# Substitutions in an antibody against the intimin Big-1 domain

The target is the Big-1 domain of intimin from Escherichia coli O127:H6.

Target sequence (residues unprefixed): ITEIKADKTTAVANGQDAITYTVKVMKGDKPVSNQEVTFTTTLGKLSNSTEKTDTNGYAKVTLTSTTPGKSLVSARVSDVAVDVKAPEVEFF

Starting Fv (H: heavy, L: light, each numbered sequentially): VH: EVQLVQSGAEVKKPGSSVKVSCKASGGSFSKHPISWVRQAPGQGLEWMGGIIPYFEIINYAQKFQGRVTITADESTSTAYMELSSLRSEDTAVYYCARKVTTDDGKSYYSWGQGTLVTVSS VL: NFMLTQPHSVSESPGKTVTISCTRSSGSISNYFVYWYQQRPGSAPTTVIYRDDERPSGVPDRFSGSIDSSSNSASLTISGLKTEDEADYYCQSDTGSPYTYVFGGGTKLTVL

Structure prediction before any mutation:
């Protein structure tokens, strides 16, 4: 994983206001398509625990929460034993 | 079950280079990170860098940028760390380490036995 | 960029509980994974905690990890101390750049 981003850093804790996380998987300077990525979170509900990268090497999930608080999403290539943390976000 | 076996101890002169090998056995090699860590006598652990061979990901600690080169040979399941422009303060035990996931889904860090590099004038 | 600060030494009696702190000098410690390693004299390190609070297979449940955001620190707690727990303990944290790390200075645990 060369990149992990969130589209915003805050959302409403109403179970519907979603934060979108995007990861990019590269081999050298070439994107890796169809690579399974595993996501975890400390707070809230992910749209899926795994997603596959597209032809440009991107995989995306959304996060919602009904509980206010800080949430930390992490991701890994499913075959790689080390996680990369996304930017911390907060639900109000 | 999973082992990392490192090359033997070396004695080097200041200004020279050293290349330490780390051969992995058991489990997949190419998609697991291998880290290089050193420990000077009586001192703590210091992360030097790491590699994920399949993805061509190589990272170095800023302190070692420009002096360390980390490579891997997937055909022999061997990682290498080369440190150039050696000084007396580079005298240390150099370790490789790898995370391994067992069949039961548990994860372990496997550490090599260490390689003593002595830099003396 | 940042430091992980550990006490130089701690000591406690067998059967008691000890806590070793690891304080991050900048950035919120909760944003980064913390790992804990045990190193006995003359031996390579072993991992006792990964991903803040997870124990690798084979590590006794008397070892636990925790994060305290208010003090910006991680802690390794060892309950029911045994003489075999006497070792050096190191914390390690992610830097925020993918697959890069820093070690704490280490803590010598003496079991008396």
């Amino acid at each position: 994983i060369t990149e992990i981003k969130a589209d915003k850093t805050t959302a409403v804790a109403n179970g519907q206001d979603a934060i979108t996380y995007t990861v990019k998987v590269m081999k050298g300077d070439k994107p890796v398509s169809n690579q399974e990525v595993t996501f975890t979170t400390t707070l809230g509900k992910l749209s899926n625990s795994t997603e596959k990268t597209d032809t440009n090497g991107y995989a995306k999930v959304t996060l919602t929460s009904t509980t206010p608080g800080k949430s930390l999403v992490s991701a890994r290539v499913s075959d790689v034993a080390v996680d990369v943390k996304a930017p911390e976000v907060e639900f109000f | 079950e999973v082992q990392l076996v490192q090359s033997g101890a070396e004695v080097k002169k200041p200004g020279s280079s050293v290349k330490v090998s780390c051969k992995a056995s058991g489990g997949s090699f190419s998609k697991h990170p291998i880290s290089w860590v050193r420990q000077a006598p009586g001192q703590g652990l210091e992360w030097m860098g790491g590699i994920i061979p399949y993805f061509e990901i190589i990272n170095y600690a800023q302190k070692f940028q420009g002096r360390v080169t980390i490579t891997a040979d997937e055909s022999t399941s061997t990682a290498y760390m080369e440190l150039s422009s050696l000084r007396s303060e580079d005298t240390a035990v150099y370790y490789c380490a790898r995370k391994v996931t067992t069949d039961d889904g548990k994860s372990y860090y496997s550490w090599g036995q260490g390689t003593l590099v002595t830099v003396s004038s | 960029n940042f430091m992980l600060t550990q006490p130089h030494s701690v000591s406690e009696s067998p059967g008691k509980t000890v806590t070793i702190s690891c304080t991050r000098s900048s950035g919120s410690i909760s944003n980064y994974f913390v790992y804990w390693y045990q190193q006995r004299p003359g031996s390579a390190p072993t991992t006792v905690i990964y991903r803040d609070d997870e124990r690798p297979s084979g590590v006794p449940d008397r070892f636990s990890g925790s994060i305290d955001s208010s003090s910006n620190s991680a802690s390794l707690t060892i309950s029911g101390l045994k003489t075999e727990d006497e070792a050096d303990y190191y914390c390690q944290s992610d830097t925020g750049s993918p697959y890069t790390y820093v070690f704490g200075g280490g803590t010598k645990l003496t079991v008396l």

All structures and outcomes here are computed predictions, untested by experiment.

## Trial 1

L:N31, in CDR-L1, grazes target K85 and E88. Is binding worse or better with N to D at position L:31?

Prediction: Neither; expected binding is unchanged, and the parent sequence stays. Aspartate only brushes K85, so its charge probably adds little.

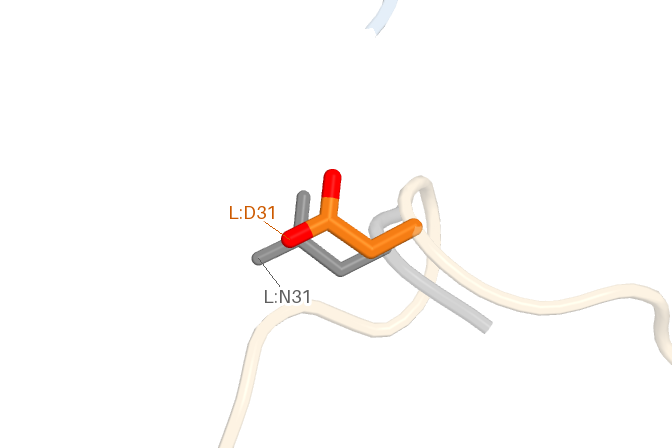
N to D at position L:31, with the old binder overlaid on the new pose (old side chain gray, new orange; target residues, blue elsewhere, are too distant to draw). Here and below, any dashes link polar atoms that lie close in one sampled model; some don't hold up in repeat predictions, and the text doesn't count them.

## Trial 2

H:F55, in CDR-H2, rests against V77 and V80 and shares a backbone hydrogen bond with G28. Would the antibody bind better or worse after F to V at position H:55?

Prediction: Worse, as modelled, so phenylalanine stays. The variant cannot be placed reliably on the target. Valine may be too short to reach this hydrophobic patch.

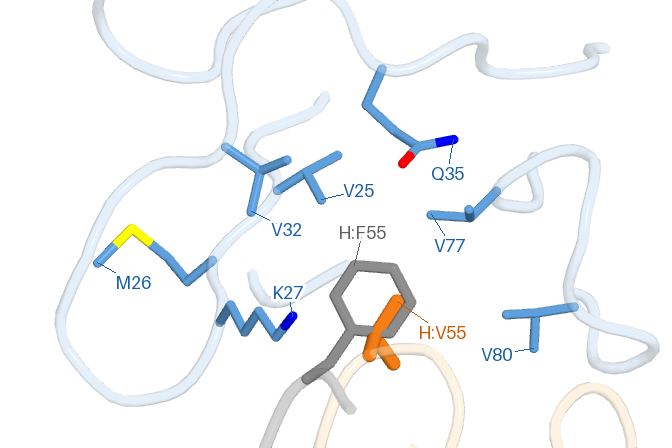
F to V at position H:55, with target V25, K27, V77 and V80.

## Trial 3

H:T101, in CDR-H3, just reaches A81. Would T to L at position H:101 be a gain or a loss for binding?

Prediction: A computed gain, and this becomes the parent sequence. Leucine lies against R76, D79 and A81, suggesting that a longer side chain fits this surface better.

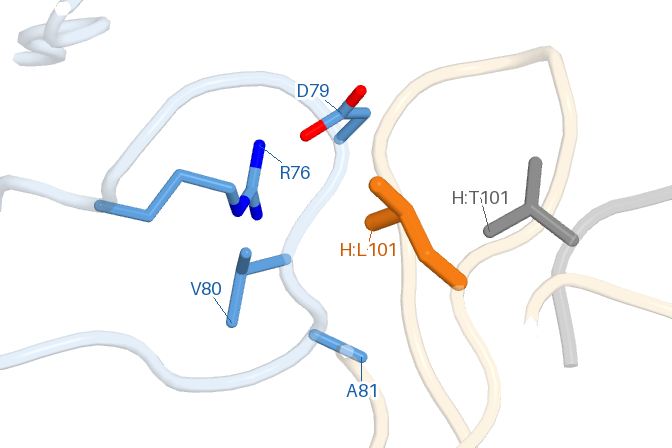
T to L at position H:101, with target R76, D79, V80 and A81.

## Trial 4

H:Y54 in CDR-H2 skims K27 and Q35; in CDR-H3, H:L101 contacts R76, D79 and A81, and H:S107 grazes D83. How would Y to F at position H:54, L to T at H:101 and S to P at H:107 change engagement?

Prediction: They leave modelled engagement unchanged and are dropped. H:F54 behaves like tyrosine, H:T101 only brushes A81, and H:P107 makes no lasting contact. New packing of L:F33 against V84 may help offset the missing leucine.

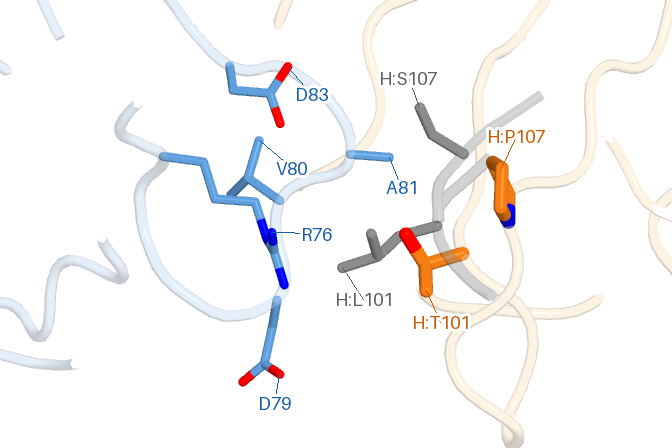
L to T at position H:101 and S to P at H:107, with target R76, D79, A81 and D83.

## Trial 5

H:Y54 skims K27 and Q35. L:R51, in CDR-L2, hydrogen-bonds to S74 and salt-bridges D83, near the similarly charged R76. L:Y99, in CDR-L3, bonds to the I1 backbone and contacts V82. Is binding lower or higher after Y to E at position H:54, R to N at L:51 and Y to V at L:99?

Prediction: Neither; computed binding is essentially the same, and the parent sequence stays. H:E54 grazes K27 and V80, L:N51 hydrogen-bonds to D83, and L:V99 disengages. Less repulsion from R76 and new H:S107 contacts with A81 may balance the losses.

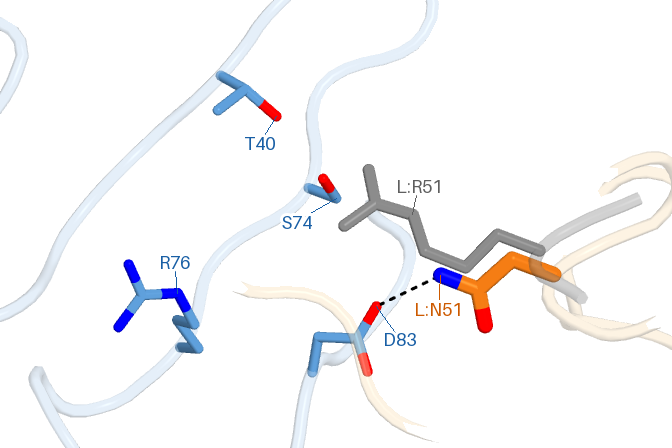
R to N at position L:51, with target S74, R76 and D83.

## Trial 6

L:S97, in CDR-L3, has no stable target contact. Can S to N at position L:97 be made without losing binding?

Prediction: Yes, binding is expected to hold steady, though the substitution is not kept. Asparagine also finds no partner, which probably explains the result.

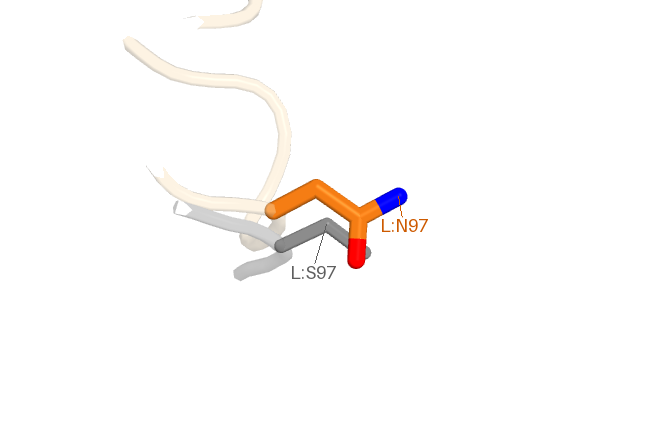
S to N at position L:97, with no target residue near enough to draw.

## Trial 7

In CDR-H3, H:K99 contacts A81, and H:L101 covers R76, D79 and A81. The backbone of L:S30, in CDR-L1, bonds to K85. Is binding worse or better with K to M at position H:99, L to H at H:101 and S to Y at L:30?

Prediction: Predicted binding is worse, so the parent sequence stays. H:M99 disengages and H:H101 only skims A81 to D83, while L:Y30 keeps the backbone bond and adds packing and a hydrogen bond with E88. Looser packing around A81 may be responsible, but no substitution is isolated.

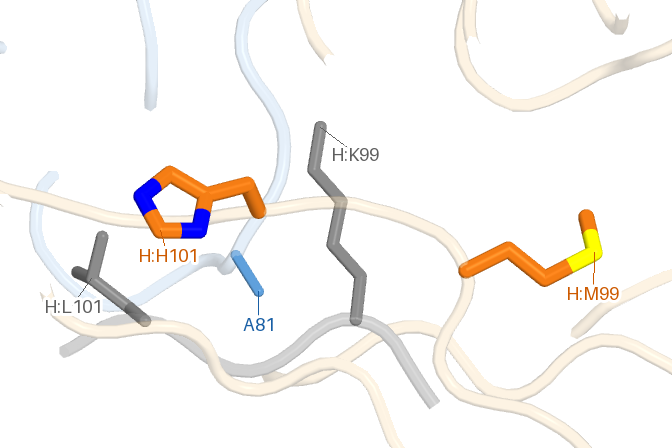
L to H at position H:101 and K to M at H:99, with target A81 and the old binder overlaid on the new pose.

## Trial 8

L:G96, in CDR-L3, makes no lasting target contact. Would the antibody bind better or worse after G to S at position L:96?

Prediction: Neither; expected binding is similar, and glycine stays. The added hydroxyl apparently finds nothing on the target to hold.

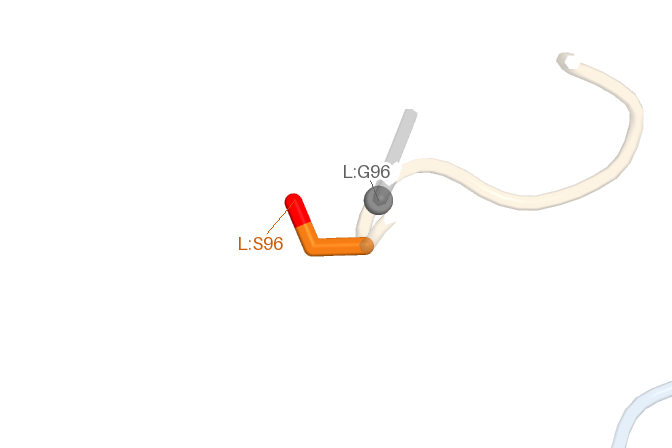
G to S at position L:96, with no target residue within drawing range.

## Trial 9

H:I57 in CDR-H2 and H:D104 in CDR-H3 lack stable target contacts, while L:P98 in CDR-L3 rests on T2. Would I to K at position H:57, D to N at H:104 and P to V at L:98 be a gain or a loss?

Prediction: A gain in modelled binding; all three enter the parent sequence. H:K57 and H:N104 remain unengaged, L:V98 brushes I1, T2 and V84, and L:Y99 now packs against I1 and V84. Removing proline may let the loop settle, though the credit belongs to the set.

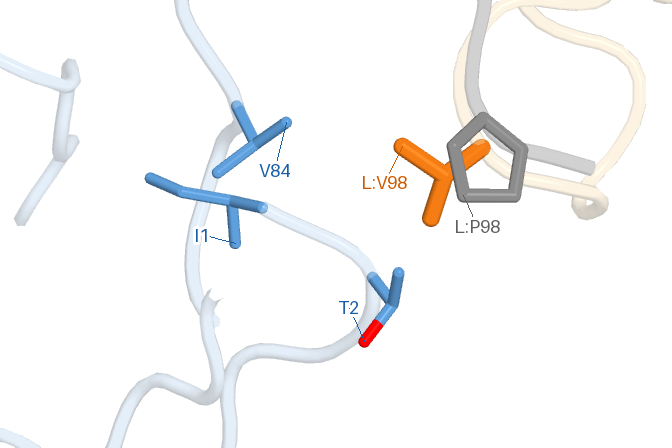
P to V at position L:98, with target I1, T2 and V84.

## Trial 10

H:Y54 now hydrogen-bonds to Q35 and contacts V80, H:F55 holds G28, V77 and V80, and L:V98 brushes I1, T2 and V84. How would Y to L at position H:54, F to L at H:55 and V to H at L:98 change engagement?

Prediction: Computed engagement is unchanged, and none is kept. H:L54 grazes K27 and V80, and L:H98 loses contact. H:L55 retains the G28 bond and V77 packing, suggesting that an aromatic ring is not essential there.

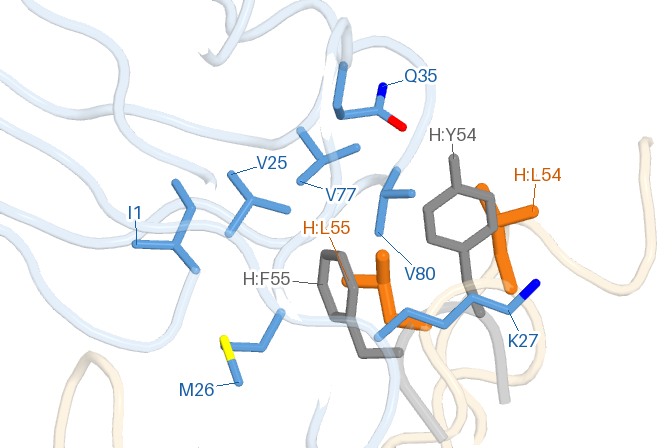
Y to L at position H:54 and F to L at H:55, with target K27, Q35, V77 and V80.

## Trial 11

L:D53 in CDR-L2, like L:G96 and L:S97, has no persistent target contact. Is binding lower or higher after D to N at position L:53, G to S at L:96 and S to N at L:97?

Prediction: Predicted binding is higher, and all three join the parent sequence. None engages the target, although L:N31 gains a hydrogen bond to the E88 backbone. The CDR-L3 substitutions are individually neutral in an earlier parent sequence, and direct contacts do not explain this gain.

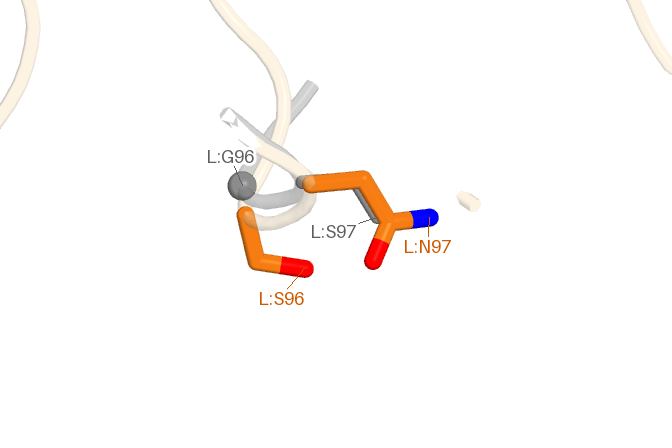
G to S at position L:96 and S to N at L:97, with no target residue close enough to show.

## Trial 12

H:Y108, in CDR-H3, does not consistently touch the target. Can Y to F at position H:108 be made without losing binding?

Prediction: No, modelled binding probably drops, so tyrosine stays. Phenylalanine is also unengaged. Despite gains elsewhere, H:G105 loses its backbone bond to R76 and H:S107 lets go of A81, so the hydroxyl may support the loop's shape.

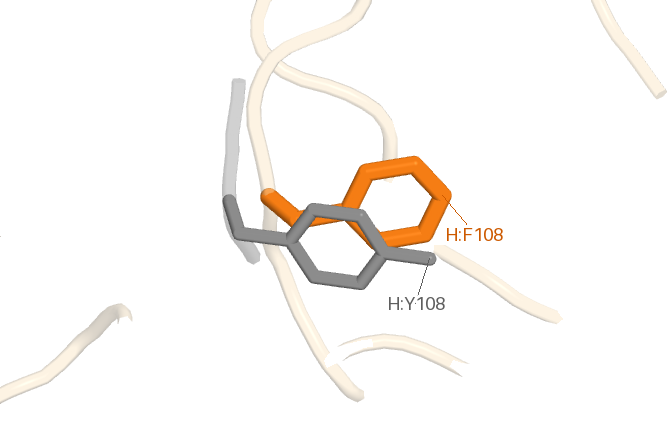
Y to F at position H:108, with no target residue near enough to draw.

## Trial 13

H:L101 now lies against D79 and A81. Is binding worse or better with L to N at position H:101?

Prediction: Slightly better, as computed, and this becomes the parent sequence. Asparagine keeps the A81 contact, while H:K31 in CDR-H1 regains a salt bridge with D79. A polar side chain shaped like leucine may better suit these charged surroundings.

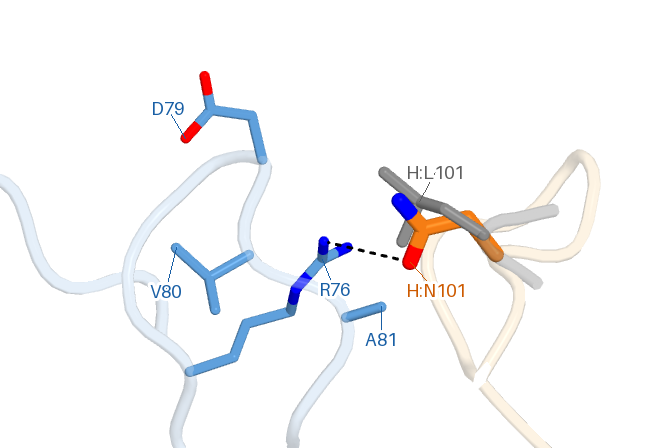
L to N at position H:101, with target R76, D79, V80 and A81.

## Trial 14

H:K99 rests against A81. Would the antibody bind better or worse after K to Y at position H:99?

Prediction: Neither; expected binding is similar, and lysine stays. Tyrosine lies against V82 instead, suggesting that packing matters more here than charge.

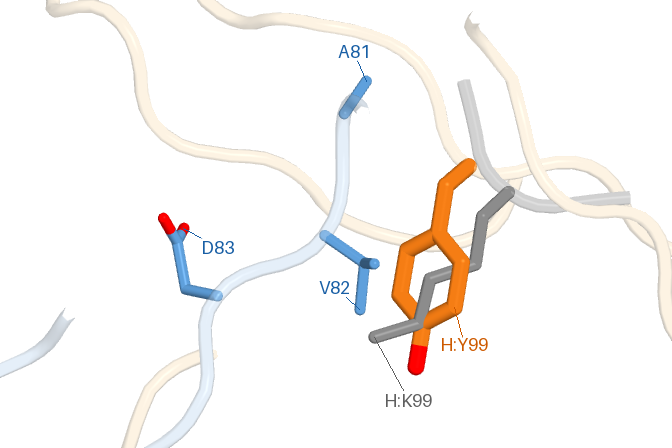
K to Y at position H:99, with target A81, V82 and D83.

## Trial 15

H:Y54 contacts Q35 and V80, H:F55 holds G28, V77 and V80, and L:R51 bonds to S74 and D83. Would Y to H at position H:54, F to W at H:55 and R to K at L:51 be a gain or a loss?

Prediction: Neither one is predicted, so the parent sequence stays. H:H54 skims K27 and D79, and L:K51 keeps the D83 salt bridge. H:W55 spreads onto V25, K27, V32 and Q35 and hydrogen-bonds to D79. Lost bonds to G28, Q35 and S74, and the lost H:K31 salt bridge, may cancel that wider coverage.

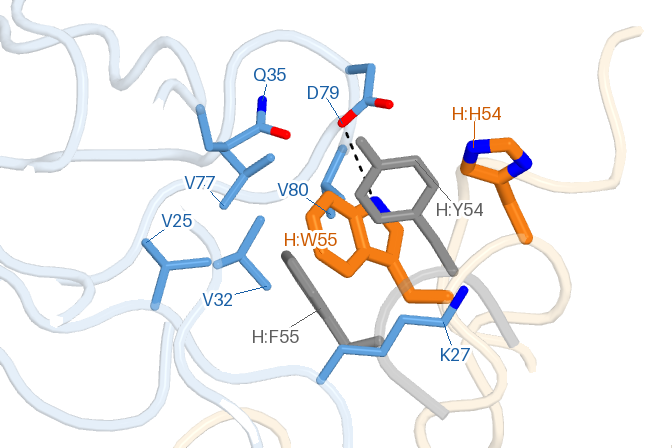
Y to H at position H:54 and F to W at H:55, with target V25, K27, V77, D79 and V80.

## Trial 16

H:K31 salt-bridges D79, contacts V80 and pairs backbones with A81. L:S30 bonds to K85 and touches E88, while L:Y99 holds I1, V82 and V84. How would K to R at position H:31, S to G at L:30 and Y to H at L:99 change engagement?

Prediction: They leave modelled engagement unchanged and are dropped. Arginine reproduces lysine's contacts, glycine keeps only the K85 bond, and histidine disengages. New heavy-chain contacts with V25, V82 and D83 may compensate.

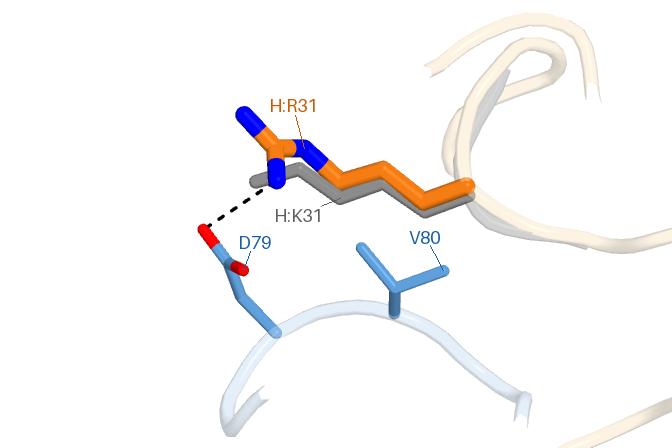
K to R at position H:31, with target D79 and V80.

## What the target wants

The best design comes from trial 13 and is predicted to bind far better than the start. It carries H:K57, H:N101, H:N104, L:N53, L:S96, L:N97 and L:V98.

Final sequence: VH: EVQLVQSGAEVKKPGSSVKVSCKASGGSFSKHPISWVRQAPGQGLEWMGGIIPYFEKINYAQKFQGRVTITADESTSTAYMELSSLRSEDTAVYYCARKVNTDNGKSYYSWGQGTLVTVSS VL: NFMLTQPHSVSESPGKTVTISCTRSSGSISNYFVYWYQQRPGSAPTTVIYRDNERPSGVPDRFSGSIDSSSNSASLTISGLKTEDEADYYCQSDTSNVYTYVFGGGTKLTVL

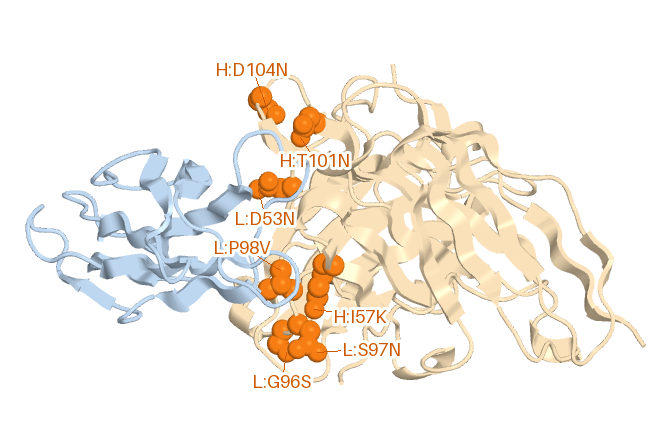
The final complex, target pale blue and binder pale orange, with side chains that differ from the start as orange spheres.

The predictions favor a binder that follows the target from D79 to E88. On the heavy chain, that means a positive side chain at H:31 facing D79, a hydrophobic one of at least leucine's size at H:55 against V77, and packing around A81 and V82 from H:P33, lysine or tyrosine at H:99, and asparagine or leucine at H:101.

On the light chain, L:F33 covers L72, S74, D83 and K85, L:D52 pairs with K85, and L:51 suits a positive or hydrogen-bonding partner for D83. L:Y99 covers I1, V82 and V84 but appears replaceable alongside other substitutions. Both favorable combined sets remove an aspartate outside the contact surface, though that effect is never isolated.

The predictions argue against valine at H:55, against combinations that loosen both H:99 and H:101 from A81, and probably against removing the H:Y108 hydroxyl.